Side-chain recognition between a minibinder and a SnoaL-like domain

The binder covers a surface of a SnoaL-like domain-containing protein from Bacteroidota where a helix lies beside several strands and their connecting loops. This surface offers nonpolar side chains, charged and amide groups, and exposed backbone.

Target sequence: MADKAALKELIDEVAMLADKRDVHAQVQLFTENAISDTYAEGNLILGLKGRTAMEAAFTNFLKNIDTVYHFNGQQQFTINGDNATGTSYCMITLIGMENGKKMKTSIGAVYQDDYVYENNHWLIAKRTGDFQWQEKREVGH

Starting minibinder, 77 residues: SKAREVLEKARDLVRELGADQPDSARSAVDYIDSVADNLQPGMTAEELIKIVVWINRIFGIRPDVTERIKRELRKLL

All structures and binding effects described here come from computation rather than measurement. Each variant is made from, and compared with, the best design so far, called the incumbent. Mutations always refer to the binder.

1. Ser27Val + Asn38Phe + Gly60Asp. On binder helix 2, Ser27 rests against target Asn64 and Asn38 against target Leu48; loop residue Gly60 grazes target Glu98 and Lys136. Introduced together, these mutations are predicted to impair binding severely. No reliable bound arrangement emerges, so the cause cannot be assigned.

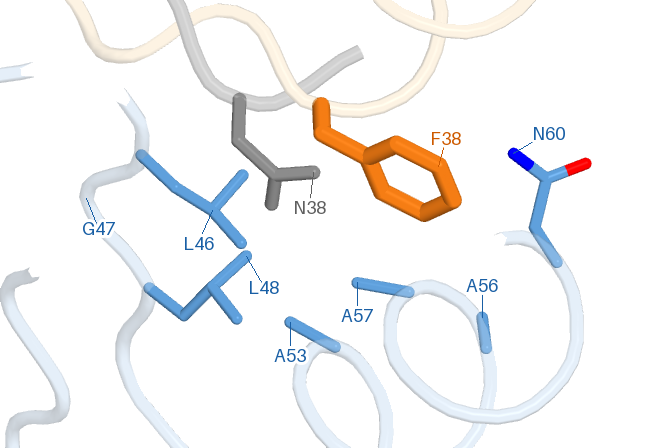
Asn38Phe near target Leu48, Ala53 and Ala57, with the old side chain gray, the new one orange and target residues blue. Each close-up shows one of several predicted models, with close polar atoms joined by dashes; the discussion ignores those that don't recur across predictions.

2. Tyr31Val + Ile58Glu + Gly60Leu. Besides the loop glycine, this changes Tyr31 on helix 2, which contacts target Leu46 and Phe61, and Ile58 on helix 3, which meets target Gln134 and hydrogen-bonds through its backbone to target Lys136. The computed result is a large regression from the incumbent. The binder's placement becomes uncertain, plausibly because nonpolar contact is lost at positions 31 and 58.

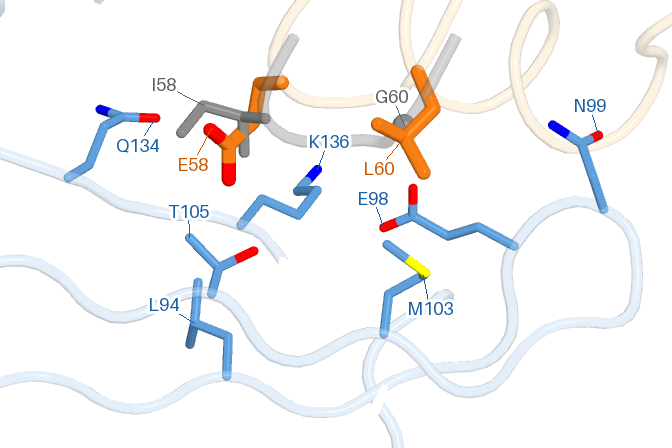
Ile58Glu and Gly60Leu near target Glu98, Gln134 and Lys136.

3. Asp23Leu + Asp30Tyr + Gln40Tyr. On helix 2, Asp23 brushes target Met97, while Asp30 forms a salt bridge with target Lys63 and a hydrogen bond with target Asn64. Loop residue Gln40 lies against target Gly47 and hydrogen-bonds to its backbone. The variant is expected to lose much of its affinity. It has no convincing docked structure; removing the Asp30 charge pair may contribute.

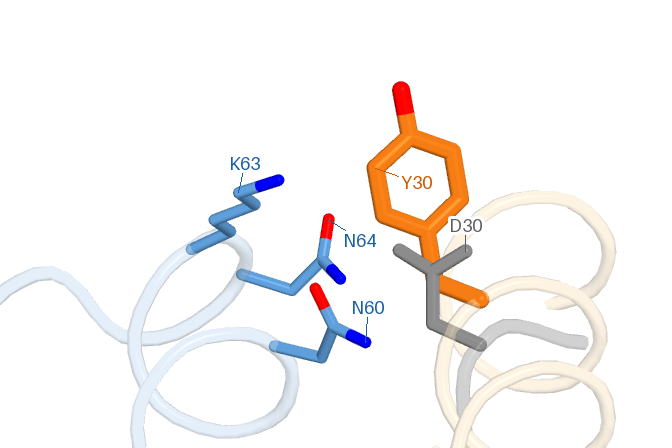
Asp30Tyr beside target Asn60, Lys63 and Asn64.

4. Ser34Asp. Ser34, on helix 2, hydrogen-bonds to target Asn60. Judged against the incumbent, this variant's modelled hold is far looser. Aspartate still bonds to Asn60, but the binder loses packing against target Leu46, Leu48 and Gln134. A larger, charged group here probably disturbs how the helices sit.

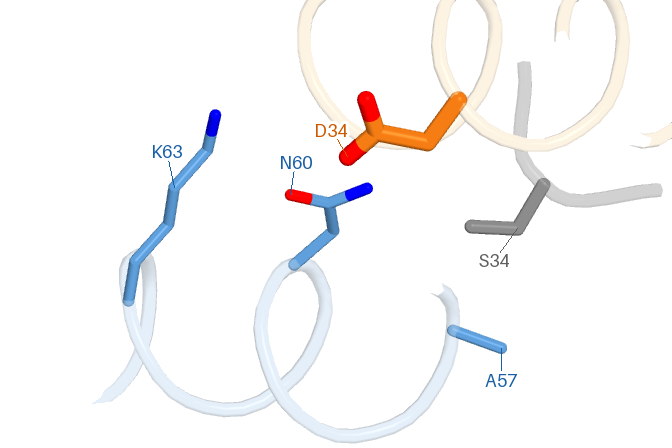
Ser34Asp with target Ala57, Asn60 and Lys63.

5. Gln21His + Ser34Tyr + Arg57Gln. Alongside Ser34, this changes loop residue Gln21, which touches target Asn99, and Arg57 on helix 3, which forms a salt bridge with target Glu41. With these mutations included, the binder is predicted to underperform the incumbent. His21 hydrogen-bonds to target Asn99, and Tyr34 covers target Ala56, Ala57 and Asn60. The salt bridges to target Glu41 and Lys63 disappear, however, which may outweigh those additions.

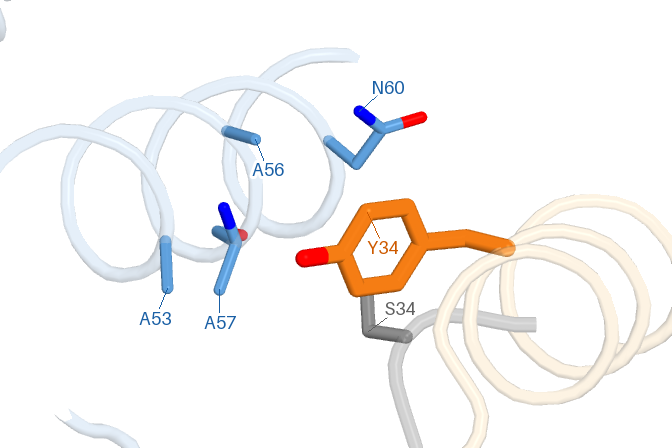
Ser34Tyr with target Ala56, Ala57 and Asn60.

6. Arg26Tyr + Ser27Asp + Asp30Pro. These helix 2 positions all face target Asn64, with Arg26 only skimming it and Asp30 also pairing with target Lys63. The substitutions sharply reduce predicted affinity. No dependable complex is obtained. Proline removes the pairing charge and tends to disrupt helices, though its share of the effect is unknown.

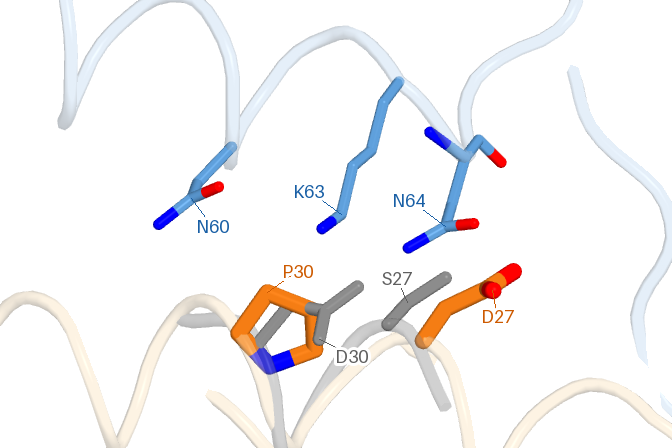
Asp30Pro and Ser27Asp near target Asn60, Lys63 and Asn64, with the variant superposed on the earlier design's pose.

7. Arg57Lys. This exchanges the partner of target Glu41 for another cation. Introduced into this binder, it impairs predicted binding. Lysine keeps the salt bridge, but the bridge to target Lys63 and the packing against target Leu46 and Leu48 are lost. Charge alone appears insufficient; arginine's reach or broad guanidinium group may matter.

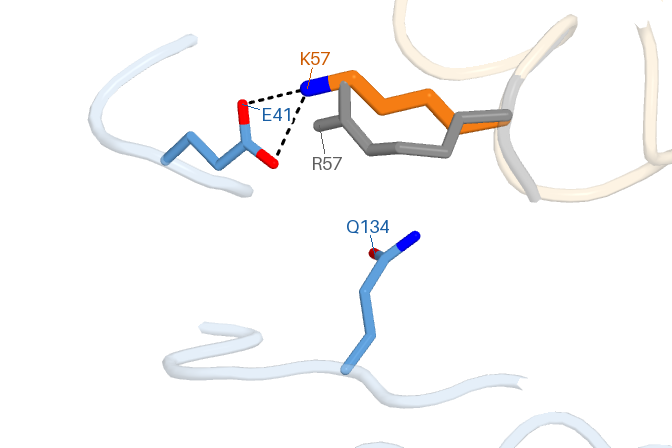
Arg57Lys beside target Glu41 and Gln134.

8. Gln21Phe. The original loop glutamine leans on target Asn99. The computed result is essentially no change from the incumbent, which stays in place. Phenylalanine finds no lasting target contact, suggesting that the glutamine's contact contributes little.

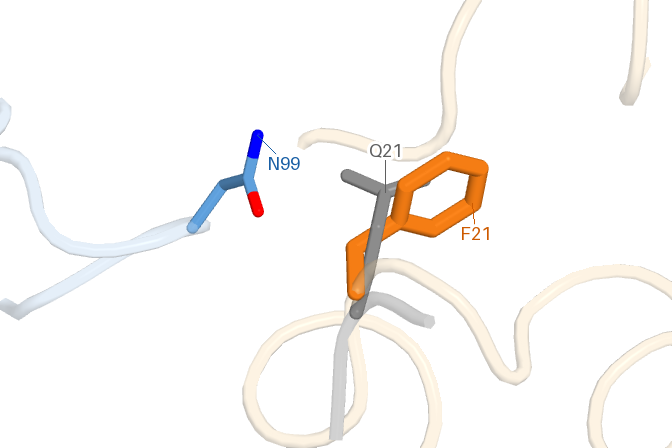
Gln21Phe and target Asn99.

9. Gln40Ser. Gln40 supplies packing and a hydrogen bond at target Gly47. The variant is expected to lose affinity. Serine scarcely reaches that glycine, and the bridge to target Lys63 and packing against target Leu46 and Leu48 lapse. The side chain is probably too short.

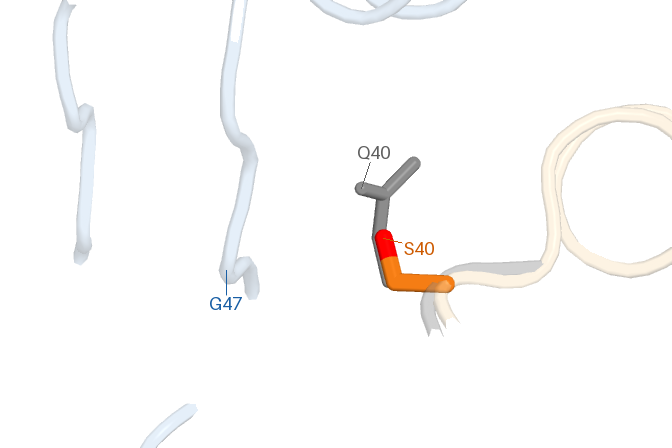
Gln40Ser near target Gly47, with the old binder superposed on the new pose.

10. Asn38Tyr + Trp54Ile + Arg57Tyr. Trp54, on helix 3, lies across target Ala40, Ile45 and Phe131; binder Asn38 and Arg57 meet target Leu48 and Glu41, respectively. Compared with the incumbent, the predicted hold is much looser. The binder cannot be placed with confidence. Loss of the broad indole ring and loss of the salt bridge are both plausible causes.

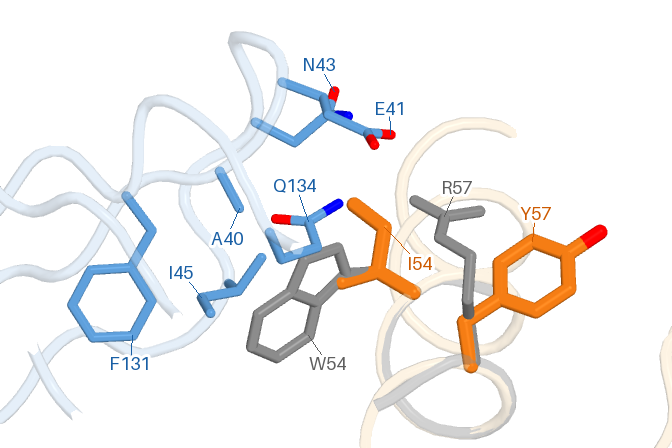
Trp54Ile and Arg57Tyr near target Ala40, Glu41, Ile45 and Phe131, with the variant superposed on the earlier design's pose.

11. Gln21Met + Arg26Ile + Gln40Met. The original residues respectively touch target Asn99, graze target Asn64 and bond to target Gly47. Carrying this set, the binder is expected to fall behind the incumbent. The replacements keep the same neighbors, but methionine does not reproduce the hydrogen bond to Gly47, a possible part of the cost.

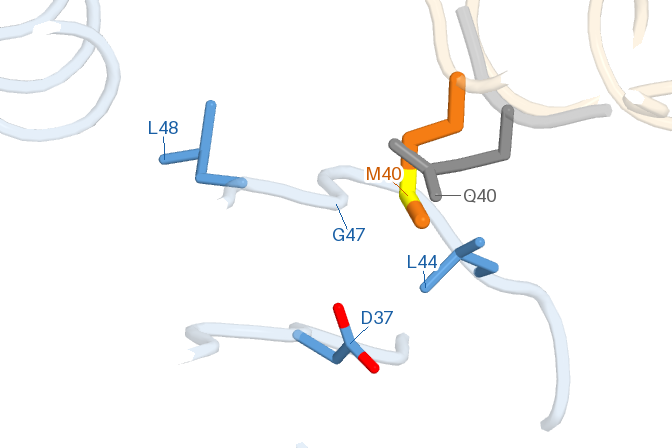
Gln40Met with target Leu44, Gly47 and Leu48.

12. Gln40Thr. A short, branched alcohol replaces the amide lying against target Gly47. The substitution reduces computed affinity. Threonine preserves the hydrogen bond without the packing, and the same distant contacts lapse as with serine. Hydrogen bonding alone seems not to replace glutamine's fit.

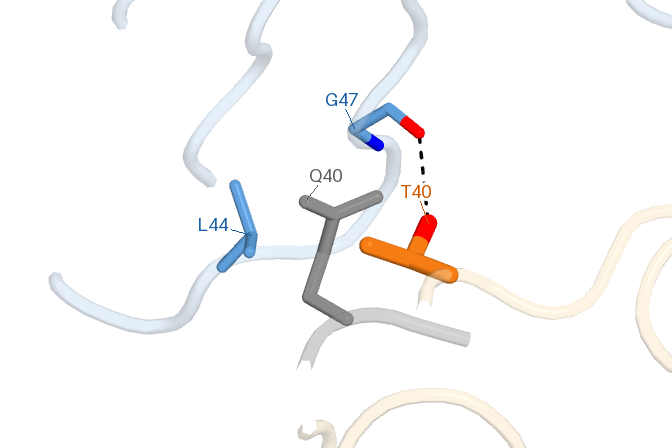
Gln40Thr beside target Leu44 and Gly47.

13. Gly18Ala + Gln40Glu + Ile51Val. Gly18, on helix 1, has no persistent target contact; Gln40 engages target Gly47, and Ile51, on helix 3, touches target Ile45. Together, the mutations impair modelled binding. Ala18 remains uninvolved and Val51 retains its contact, while Glu40 packs without the hydrogen bond. Glutamate lacks glutamine's donor group, which may be responsible, although the mutations are not separated.

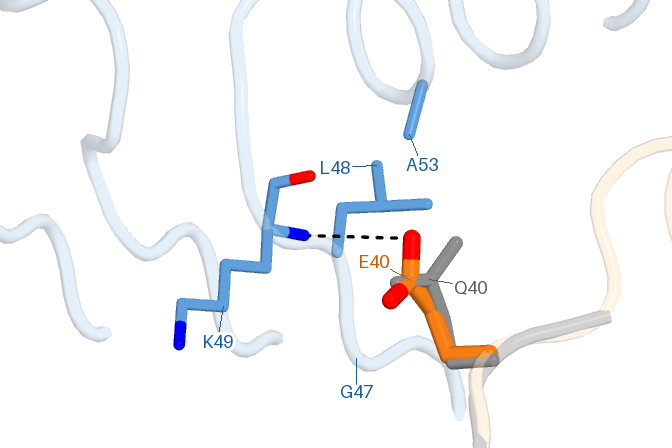
Gln40Glu near target Gly47, Leu48 and Lys49, with the old binder superposed on the new pose.

14. Met43Arg. Met43, in the loop before helix 3, makes only glancing contact with target Leu44. The predicted result is a large improvement, and the variant becomes the incumbent. Arginine lies along Leu44 and hydrogen-bonds to its backbone. Binder Tyr31 gains a bond to the backbone of target Ile45, and binder Asp23 engages target Met97 and Asn99, while Gln40 releases target Gly47. A long hydrogen-bond donor probably anchors the loop to this strand and helps seat the rest of the binder.

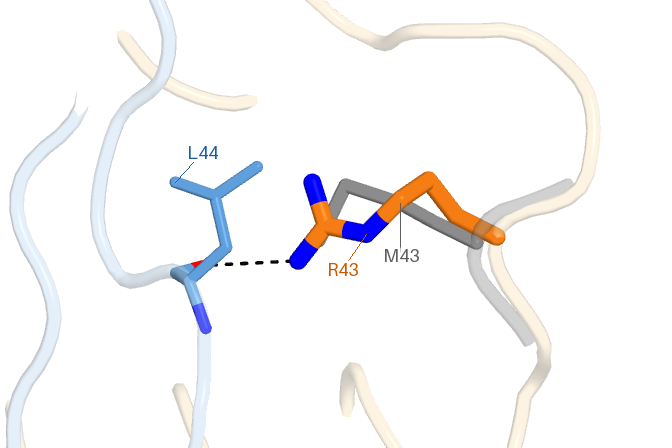
Met43Arg and target Leu44.

15. Arg57Ala. With Arg43 carried forward, this truncates the partner of target Glu41. The variant is predicted to lose affinity. Alanine forms no salt bridge and only brushes target Gln134 and Lys136, and the new hydrogen bonds from binder Asp23 and Tyr31 vanish. As with lysine, the distant losses suggest that Arg57 helps set the binder's orientation.

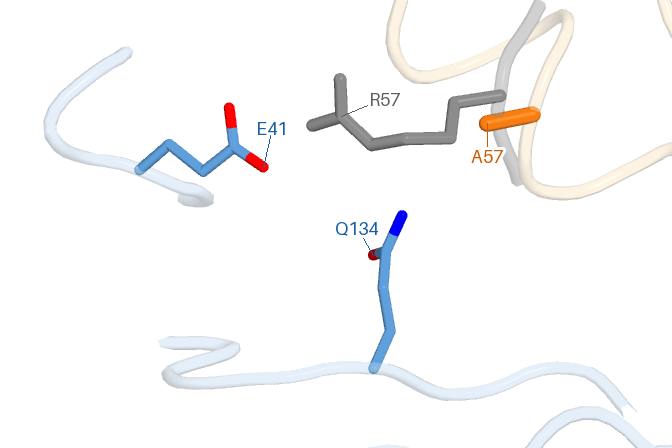
Arg57Ala beside target Glu41 and Gln134.

16. Ala36Leu + Ile51Val + Ile58Phe. Ala36, on helix 2, has no regular target partner, Ile51 touches target Ile45, and Ile58 now contacts target Thr105, Ile107 and Gln134. Judged against the incumbent, the modelled hold is firmer, and the whole set is kept. Leu36 stays off the interface and Val51 maintains its contact. Phe58 keeps isoleucine's contacts and also reaches target Phe61 and Leu94, while binder Tyr31 adds packing against target Ile45. The Phe58 ring plausibly fills a nonpolar recess more completely, but no variant isolates its contribution.

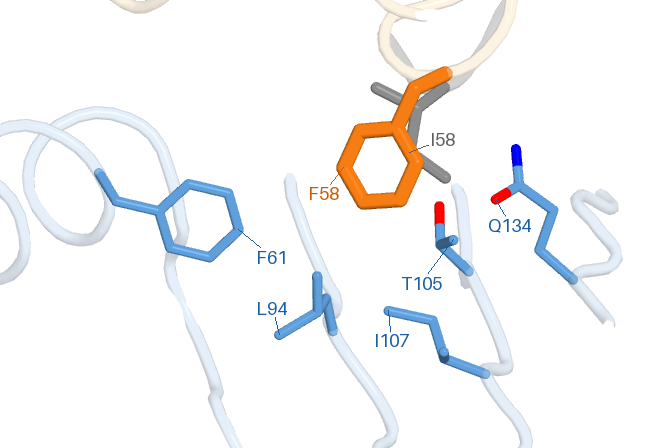
Ile58Phe among target Phe61, Leu94, Thr105, Ile107 and Gln134.

The best design overall carries Ala36Leu + Met43Arg + Ile51Val + Ile58Phe. It is predicted to bind far better than the start, with a confidently modelled interface.

Final sequence: SKAREVLEKARDLVRELGADQPDSARSAVDYIDSVLDNLQPGRTAEELIKVVVWINRFFGIRPDVTERIKRELRKLL

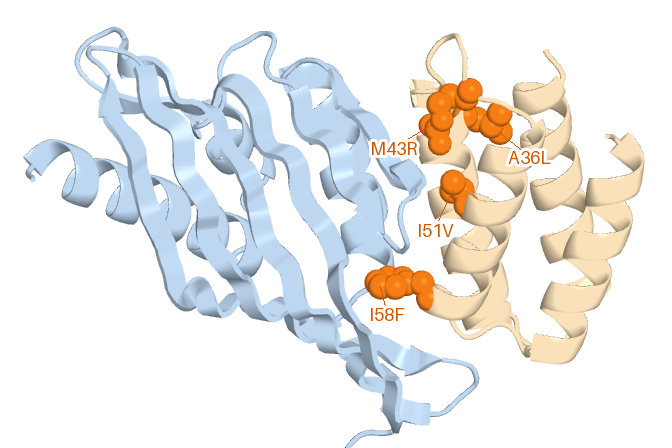
The whole final complex, with the target pale blue, the binder pale orange and side chains that differ from the start as orange spheres.

The predictions favor a binder with an aromatic center: Tyr31, Trp54, Phe58 and Phe59 together cover target Ile45, Leu46, Phe61, Leu94, Ile107 and Phe131. Around it they favor closely fitted polar groups. Binder Arg43, the clearest single gain, bonds to the backbone of target Leu44. Arg57 pairs with target Glu41, Asp30 with target Lys63, and the small Ser34 bonds to target Asn60. Binder position 21 appears tolerant.

The predictions argue against aspartate at binder position 34 and against lysine or alanine at 57. They also prefer glutamine at 40, although its replacements are examined only without Arg43. Combinations that shrink Tyr31 or Trp54, or replace Asp30, fare very poorly in the models and are best avoided, even though the individual costs remain unresolved.